Designing an antibody Fv against a T9SS type A sorting domain-containing protein

The target, from Ignavibacteriota (possibly one domain of the protein): MKSQTNFSLEQNYPNPFNPVTKISFHIPNVGDALYASATLGIYNILGELVTTLINQNLSAGKYEIEFDASNLTSGIYYYRLLTNNFTQTRKMLLVK

The starting Fv, its heavy (H:) and light (L:) chains each numbered sequentially: VH: EVQLVESGGGLVQPGGSLRLSCAASGYTFSDYEINWVRQAPGKGLEWMGWILTDDGIPIYADSVKGRFTFSLDTSKSTAYLQMNSLRAEDTAVYYCARNEPPSSFDYWGQGTLVTVSS VL: DIQMTQSPSSLSASVGDRVTITCKASQNIYIFLAWYQQKPGKAPKALIYSASTLQSGVPYRFSGSGSGTDFTLTISSLQPEDFATYYCQQLYGMKYTFGQGTKVEIK

In silico complex, binder last:
């Protein structure tokens, strides 16, 4: 489904989680200094944005972001990494 | 060659049900999302939702949530749109289209007309 | 939900004219915008994705620009086959919405 020329979005760990998990992803070196835009958003099962964890230009590298869902209800959530030439969506399970 | 072919449209009475099919060929079905888009006569395009073709849950636009259901038969590379409790305002040409964001909807079917009339 | 508003709703133009269509998003969608052309009785055809990247096979007279909330489709020299309705679409997030369309008519 998704093209993966050195980009990656990893499954969150731990999963299931309560209430904190880590989300890791990789931005490849494509020869230029910065990527134009990267967003990492958390969505509910209806596709509605819950919160944005990343919204900035990122340089090449590996990233690990902590997500704290203390104010959310138990259930399935999606997280999506969206850049100008790579998208991947994964689901995670919050069990409080 | 990439093809999407909708079928199953027709005339149906208010309150009725209809199932549309979107048969895909010429590409790896699991690599792309399938979107449903409708267009009422003389009106613009209305995005209805999408379904992940590998293992995801469907996402619906608010206007169709609850009455319409997306499903797949991956062995046939086919997406389905089940429409229930149809109303006159559901009269439209129904399209399926494939997508992998941030790309556009690069291939569309020809559309199938659904007419809801008593 | 993100609303997309196109301007103008319709316009009349002559072959050879430069045509500009704008699309405004109700919130920041960064570059995640596509443009489509639709002729009567046909499915839409993709023209541009990621705000400014031309779809394969689309003539260079079509160009897109913008980011954030304000986007523009330009046809540098209108041709007879360009009389159609044009739609913008945002693809930010997980719900994708279309603008209401701009009809380009022969003058």
């Amino acid at each position: 489904m998704k093209s993966q020329t050195n980009f990656s979005l990893e499954q969150n760990y731990p999963n299931p989680f309560n209430p904190v998990t880590k989300i890791s992803f990789h931005i490849p070196n494509v020869g230029d200094a910065l990527y134009a835009s990267a967003t990492l958003g958390i969505y509910n099962i209806l596709g509605e944005l819950v919160t944005t964890l990343i919204n900035q230009n990122l340089s090449a590298g590996k990233y690990e972001i902590e997500f704290d869902a203390s104010n959310l209800t138990s259930g399935i959530y999606y997280y999506r990494l969206l850049t100008n030439n790579f998208t991947q969506t994964r689901k995670m399970l919050l069990v409080k | 060659e990439v093809q999407l072919v909708e079928s199953g449209g027709g005339l149906v009475q208010p309150g009725g049900s209809l199932r549309l099919s979107c048969a895909a060929s010429g590409y790896t079905f699991s690599d792309y999302e399938i979107n449903w888009v409708r267009q009422a006569p003389g009106k613009g395009l209305e995005w209805m939702g999408w379904i992940l073709t590998d293992d995801g849950i469907p996402i619906y636009a608010d206007s169709v949530k609850g009455r319409f259901t997306f499903s797949l038969d991956t062995s046939k590379s086919t997406a389905y749109l089940q429409m229930n409790s149809l109303r006159a305002e559901d009269t439209a040409v129904y399209y399926c289209a494939r997508n992998e964001p941030p790309s556009s909807f690069d291939y569309w079917g020809q559309g199938t007309l659904v007419t809801v009339s008593s | 939900d993100i609303q997309m508003t196109q301007s103008p709703s319709s316009l009349s133009a002559s072959v050879g004219d430069r045509v500009t269509i704008t699309c405004k998003a109700s919130q920041n969608i960064y570059i995640f915008l596509a443009w489509y052309q639709q002729k009567p009785g046909k499915a839409p055809k993709a023209l541009i994705y990621s705000a400014s990247t031309l779809q394969s096979g689309v003539p260079y007279r079509f160009s897109g620009s913008g980011s954030g909330t304000d986007f523009t489709l330009t046809i540098s020299s209108l041709q007879p086959e360009d009389f159609a309705t044009y739609y913008c679409q945002q693809l930010y997030g997980m719900k994708y919405t279309f603008g209401q369309g701009t009809k380009v008519e022969i003058k």

Every structure and every effect on binding described here is a computed prediction, not a measurement.

1. How would you characterise the effect of H:D54→E/L:F32→Y/L:Y92→L/L:G93→L? Unprefixed residues belong to the target: L:F32 packs against L82 and T83, L:Y92 against T39 and L82, and the L:G93 backbone hydrogen-bonds to R80, while H:D54 has no steady partner. Predicted binding is impaired, so the starting design remains the current lead. The variant has no reliable pose. Altering three light-chain contacts at once may spoil the fit around R80 and L82.

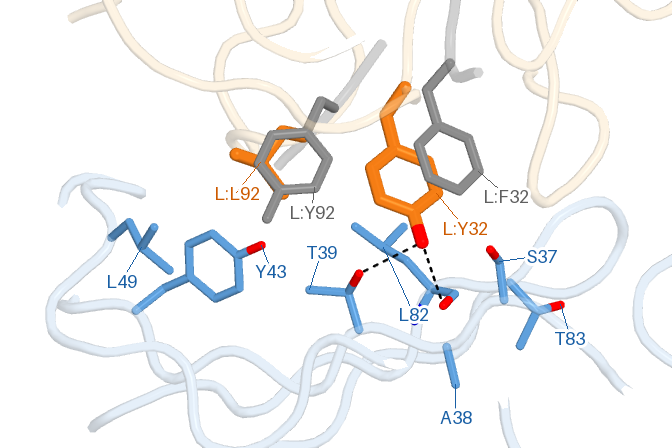
L:F32→Y and L:Y92→L near target T39, L82 and T83, with old side chains gray, new ones orange and target residues blue. Each close-up shows one of several predicted models, with close polar atoms joined by dashes; the text goes by what most predictions agree on, which may be fewer bonds.

2. Should H:T53→D/L:L91→F be avoided? H:T53, in CDR-H2, makes no lasting contact, and L:L91, in CDR-L3, only grazes L82. No, the pair greatly boosts predicted binding and becomes the current lead. H:D53 forms a salt bridge with K91, while L:F91 brushes R80 and L82. Nearby, H:W50 gains T89, H:L52 gains R90, and the H:D55 backbone hydrogen-bonds to K91. Pairing an acid with the lysine plausibly anchors the loop, though neither mutation is tested alone.

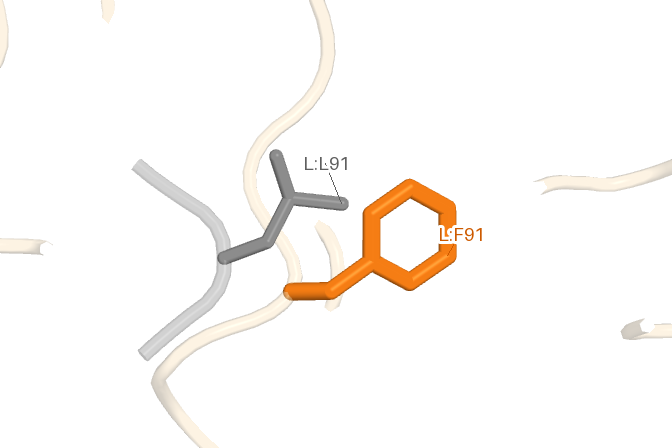
L:L91→F, with no target residue close enough to draw.

3. Would H:I57→A/H:P58→S/H:P101→E/L:M94→L make a stronger or a weaker candidate? H:I57 packs on I45 and I76, and its backbone hydrogen-bonds to Y78. H:P58 grazes I45, H:P101 rests on T87, and L:M94 lies against Y43, G47 and Y78. Stronger, the prediction suggests, and all four are carried forward. H:A57 and H:W50 now pack on Y78, H:S58 supplies a backbone hydrogen bond to it, and L:L94 adds R80 to the methionine's contacts. H:E101 has no steady partner. Replacing H:P58 frees a backbone NH, which may help CDR-H2 settle against the Y78 strand.

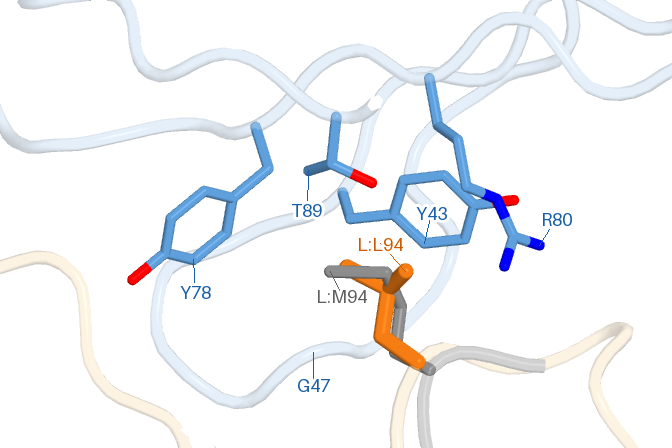
L:M94→L among target Y43, G47, Y78, R80 and T89.

4. What is your verdict on H:D55→E/L:Y96→V: a help, a hindrance, or neither? H:D55 holds K91 by a salt bridge and a backbone hydrogen bond, and L:Y96 just reaches R80. Neither, really, as modelled, so the current lead stays. H:E55 keeps the salt bridge without the hydrogen bond, and L:V96 makes no steady contact. Charge seems to matter more than side-chain length beside the flexible lysine.

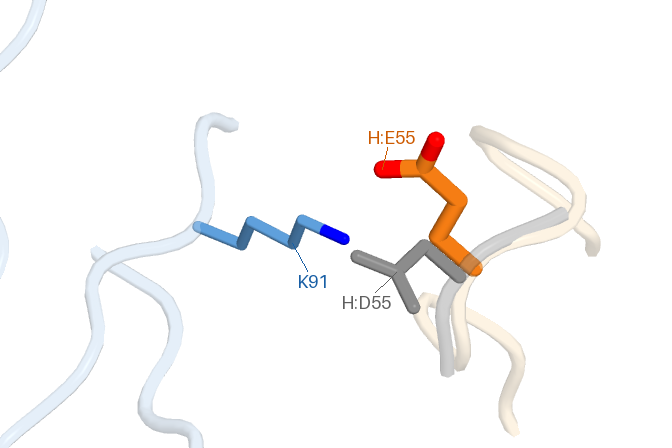
H:D55→E beside target K91.

5. What does H:L52→I/H:D53→Q/L:Y30→N/L:F91→V do to binding? H:L52 skims T89 and R90, H:D53 pairs with K91, L:Y30 hydrogen-bonds to N55, and the L:F91 backbone now bonds to R80. Predicted binding is badly impaired, and the set is dropped. H:Q53 and L:N30 lose their partners, and the H:D55 backbone lets go of K91. H:I52 still skims T89, and L:V91 keeps the backbone bond. Neutral glutamine cannot form a salt bridge, which is a likely part of the cost.

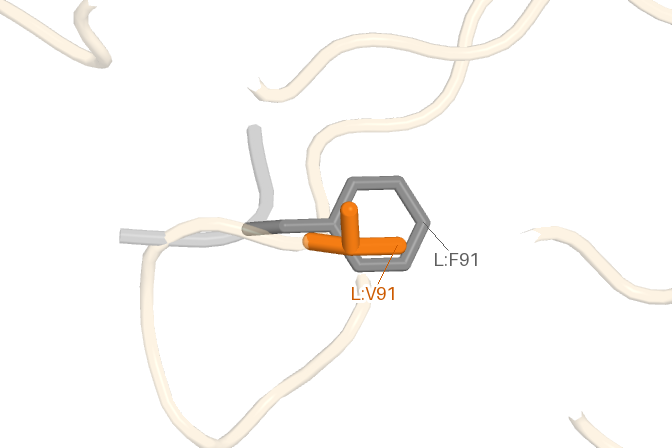
L:F91→V, with no target residue near enough to be shown.

6. Should a designer steer clear of H:D55→L/L:F32→L/L:F91→L/L:Y92→F? H:D55 binds K91, L:F32 covers L82 and T83, and the backbones of L:F91 and L:Y92 hydrogen-bond to R80. Yes, predicted binding drops sharply, and the current lead stands. No dependable pose emerges. Unlike the glutamate of step 4, leucine at H:55 offers K91 no charge, and shrinking two light-chain aromatics may add to the damage.

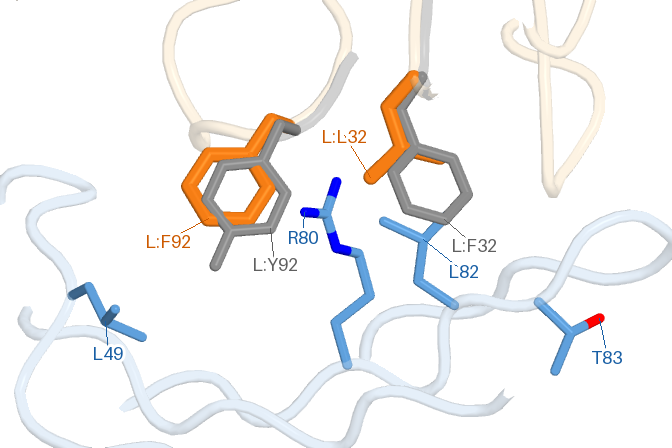
L:F32→L and L:Y92→F, overlaid on the earlier design's pose, near target L49, R80, L82 and T83.

7. Is H:D53→H/H:I59→R/L:Y92→F/L:K95→T a stronger or a weaker prospect? H:D53 pairs with K91, H:I59 packs on Y78, the L:Y92 backbone bonds to R80, and L:K95 grazes L46. Far weaker, by the prediction, so it is set aside. Its placement on the target is uncertain. Removing an acid and adding an arginine probably suits a surface bearing R80, R90 and K91 poorly.

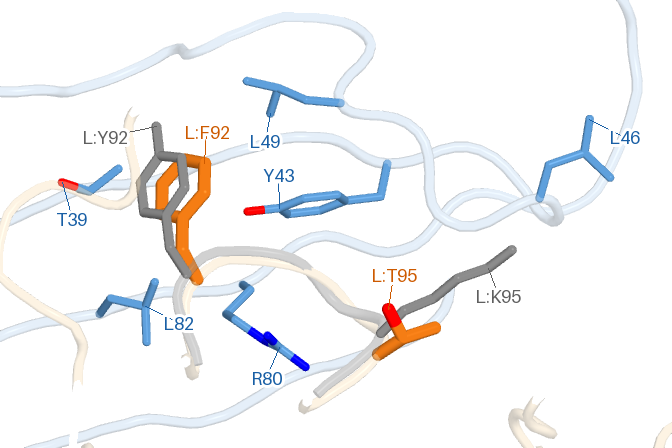
L:Y92→F and L:K95→T near target T39, Y43, L46, R80 and L82.

8. Would you call H:I59→F/L:Y30→T/L:I31→L/L:S50→R a help, a hindrance, or neither? H:I59 sits on Y78, L:Y30 bonds to N55, L:I31 packs on N84, and L:S50 hydrogen-bonds to the N84 backbone. A major hindrance in the model, and nothing is kept. With no trustworthy pose, the cause is unclear. The larger side chains might crowd Y78 and the N84 loop, and threonine may be too short to reach N55.

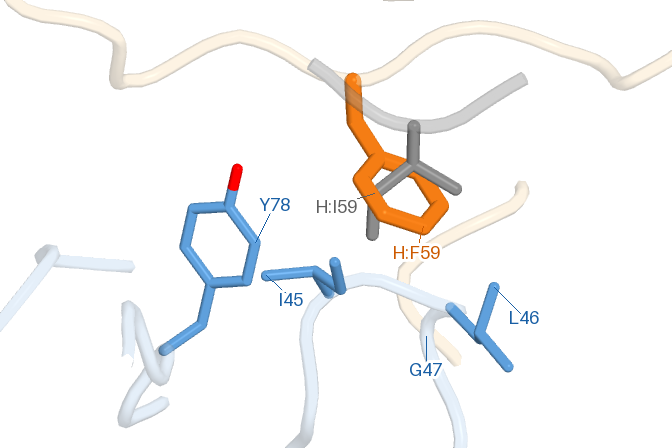
H:I59→F beside target I45, L46, G47 and Y78.

9. How would you describe the outcome of H:L52→D/L:L94→I? H:L52 lightly touches T89 and R90, while L:L94 nestles among Y43, G47, Y78 and R80. Computed binding is much poorer, leaving the current lead in place. The pose shifts: L:I94 loses Y78, H:D52 only skims T89, and the salt bridge from H:D53 to K91 breaks. Isoleucine branches closer to the backbone than leucine and may fit this patch less well. An added acid is also no sure gain near basic residues.

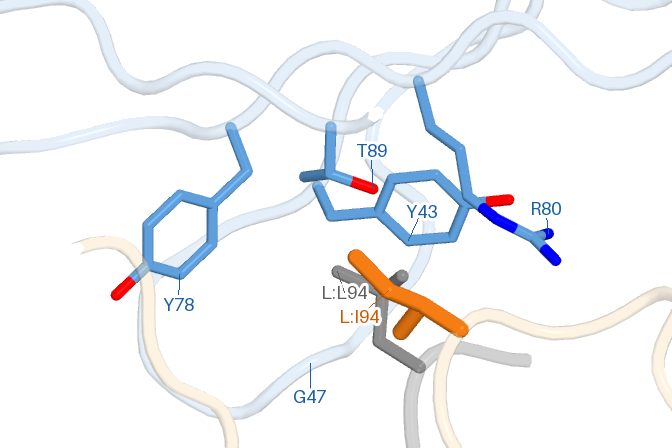
L:L94→I with target Y43, G47, Y78, R80 and T89.

10. Is H:S58→D/L:L94→Q one to avoid? The H:S58 backbone bonds to Y78, and L:L94 packs on that same tyrosine along with Y43, G47 and R80. Yes, expected binding falls steeply, and the pair is discarded. The variant finds no convincing pose. Polar glutamine probably suits the aromatic patch less than leucine or methionine does, although the new charge at H:58 could also be responsible.

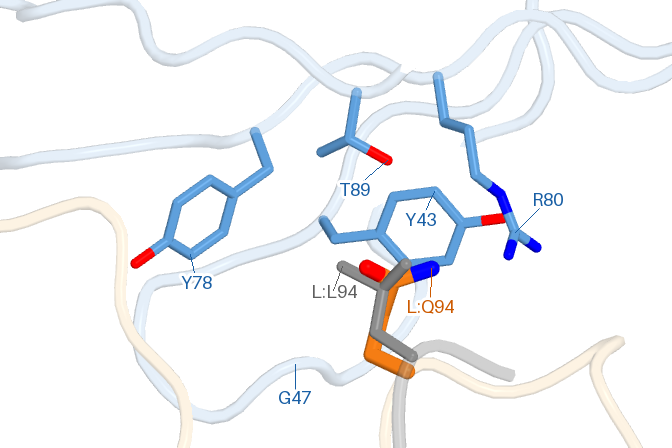
L:L94→Q, superimposed on the earlier design's pose, with target Y43, G47, Y78, R80 and T89.

11. Would H:L52→N/L:Y96→W bind more strongly or more weakly? Both original residues make only glancing contacts, H:L52 with T89 and R90, and L:Y96 with R80. Much more weakly, the model suggests, so the current lead holds. There is no reliable pose, and such light contacts do not explain the loss. H:L52 may support the shape of its loop, or tryptophan may be too bulky at L:96, where the smaller valine was tolerated.

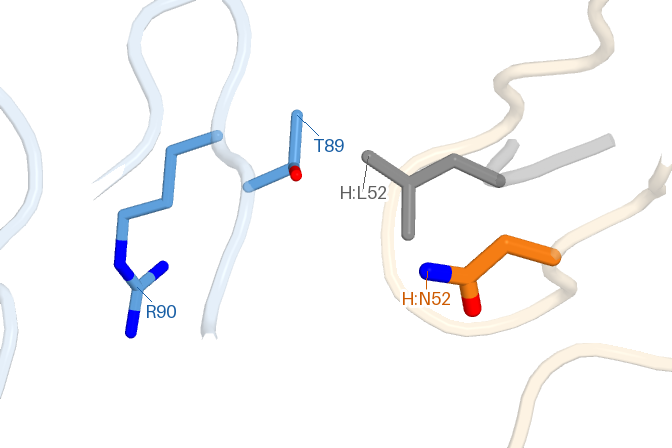
H:L52→N next to target T89 and R90.

12. What is your call on H:P102→Y/L:F32→P/L:Y49→F/L:S50→N: help, hindrance, or neither? H:P102, in CDR-H3, packs along N84 to T87, and L:F32 covers L82 and T83. The framework residue L:Y49 grazes N84, whose backbone bonds to L:S50. A hindrance to predicted binding, and it is not adopted. H:Y102 packs only on N85, L:P32 loses T83, and L:I31 loses N84, though L:F49 and L:N50 retain their contacts. New backbone bonds from H:D31 to Q88 and from H:E101 to F86 and T87 apparently cannot offset the thinner packing.

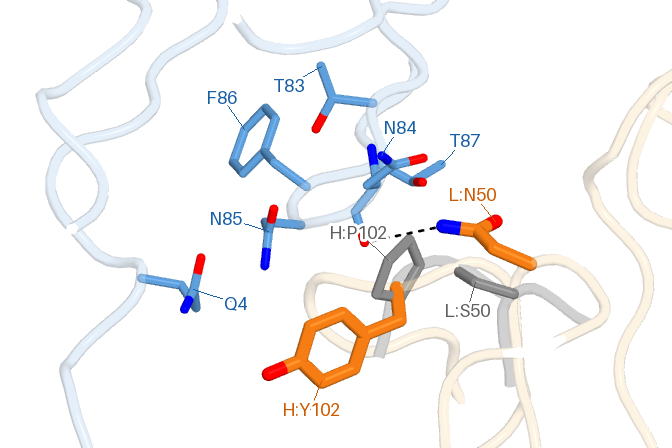
H:P102→Y and L:S50→N near the target stretch from T83 to T87.

13. How would you characterise the effect of H:I34→M/H:S103→G? Neither H:I34, in CDR-H1, nor H:S103, in CDR-H3, touches the target steadily. Predicted binding improves, and this becomes the current lead. H:M34 still makes no contact and H:G103 only brushes T87, but their neighbours change. H:E33 hydrogen-bonds to T89, and H:E101 packs on F86 and bonds backbone to backbone with T87, while H:P102 loosens its hold on N84 to F86. The benefit looks indirect, perhaps because glycine lets CDR-H3 align with the target strand or methionine repacks the domain.

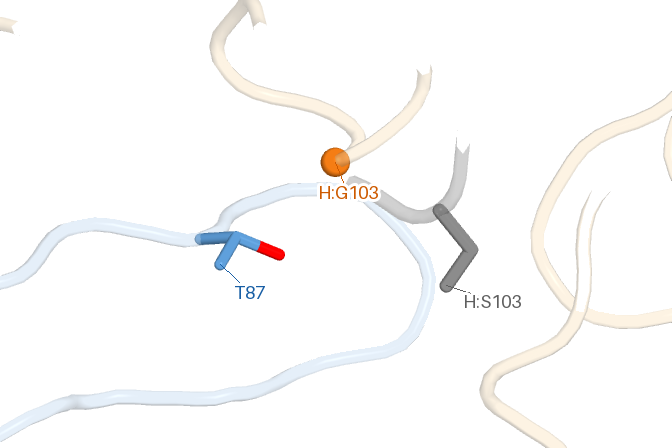
H:S103→G beside target T87.

14. Should H:D55→E/H:E100→S/L:S50→L/L:F91→W be avoided? H:D55 grips K91, H:E100 grazes T87, L:S50 packs on and bonds to N84, and the L:F91 backbone bonds to R80. Not necessarily; the set is predicted to be neutral, and the current lead is retained. H:E55 keeps both links to K91, and L:W91 keeps the bond to R80. L:L50 packs on N84 without a hydrogen bond, and H:S100 has no steady contact. Preserving the acid and that backbone bond may be enough to absorb the smaller losses.

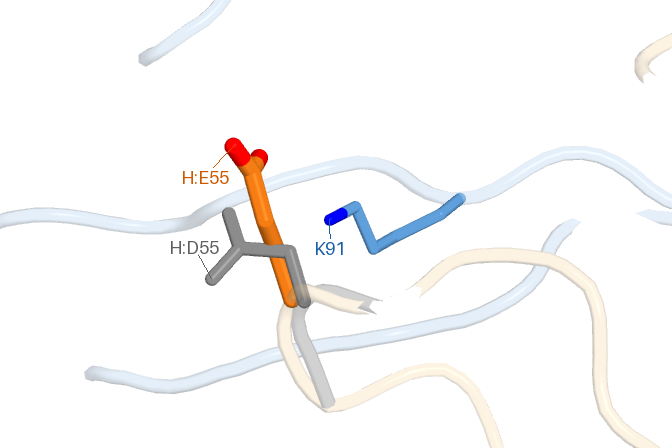
H:D55→E alongside target K91.

15. Would H:E100→D/H:P102→T be a stronger or a weaker candidate? H:E100 grazes T87, and H:P102 now only skims N85, F86 and T87. Neither; it looks equivalent in the prediction and is not carried forward. Both new residues brush T87, and H:D55 loses its backbone bond to K91. These side chains contribute little contact, which probably leaves room for modest substitutions.

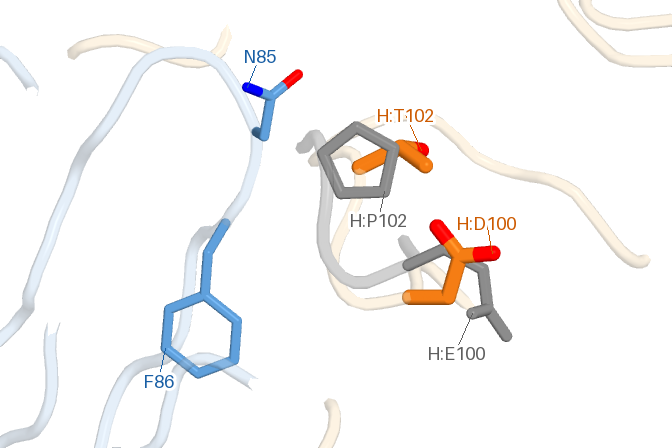
H:P102→T and H:E100→D near target N85 and F86.

The best design overall comes from step 13 and combines H:I34→M/H:T53→D/H:I57→A/H:P58→S/H:P101→E/H:S103→G/L:L91→F/L:M94→L. It has a confidently modelled interface and is predicted to bind far better than the start.

Its sequence: VH: EVQLVESGGGLVQPGGSLRLSCAASGYTFSDYEMNWVRQAPGKGLEWMGWILDDDGASIYADSVKGRFTFSLDTSKSTAYLQMNSLRAEDTAVYYCARNEEPGSFDYWGQGTLVTVSS VL: DIQMTQSPSSLSASVGDRVTITCKASQNIYIFLAWYQQKPGKAPKALIYSASTLQSGVPYRFSGSGSGTDFTLTISSLQPEDFATYYCQQFYGLKYTFGQGTKVEIK

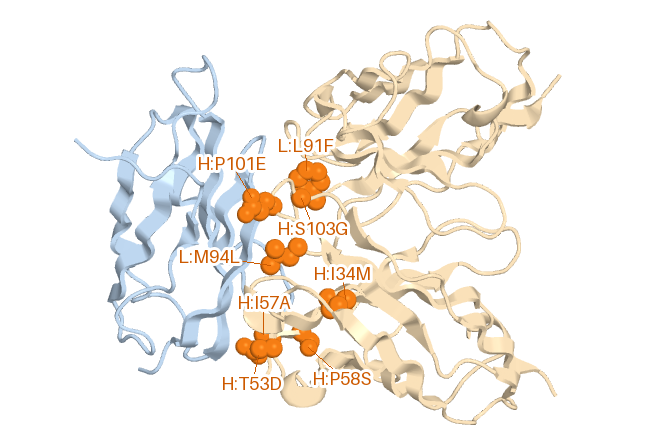
The whole final complex, with the target pale blue, the binder pale orange and side chains that differ from the start as orange spheres.

For this target, the predictions favor acids facing K91: aspartate at H:53, and aspartate or glutamate at H:55. They favor leucine at L:94 against Y43, G47, Y78 and R80, with H:W50, H:A57 and H:I59 also packing on Y78. The aromatics L:F32 and L:Y92 cover L82, while L:I31 and L:S50 meet N84. Backbone hydrogen bonds carry much of the rest, from H:S58 to Y78, L:F91 to R80 and H:E101 to T87, the last perhaps helped by glycine at H:103. Position L:91 accepts phenylalanine or tryptophan, and H:100 and H:102 tolerate modest changes.

The predictions disfavor removing either acid at K91, putting isoleucine or glutamine at L:94, and replacing H:L52, H:I59, L:F32 or L:Y92. Every step combines mutations, so each of these preferences is an inference from the group it appeared in.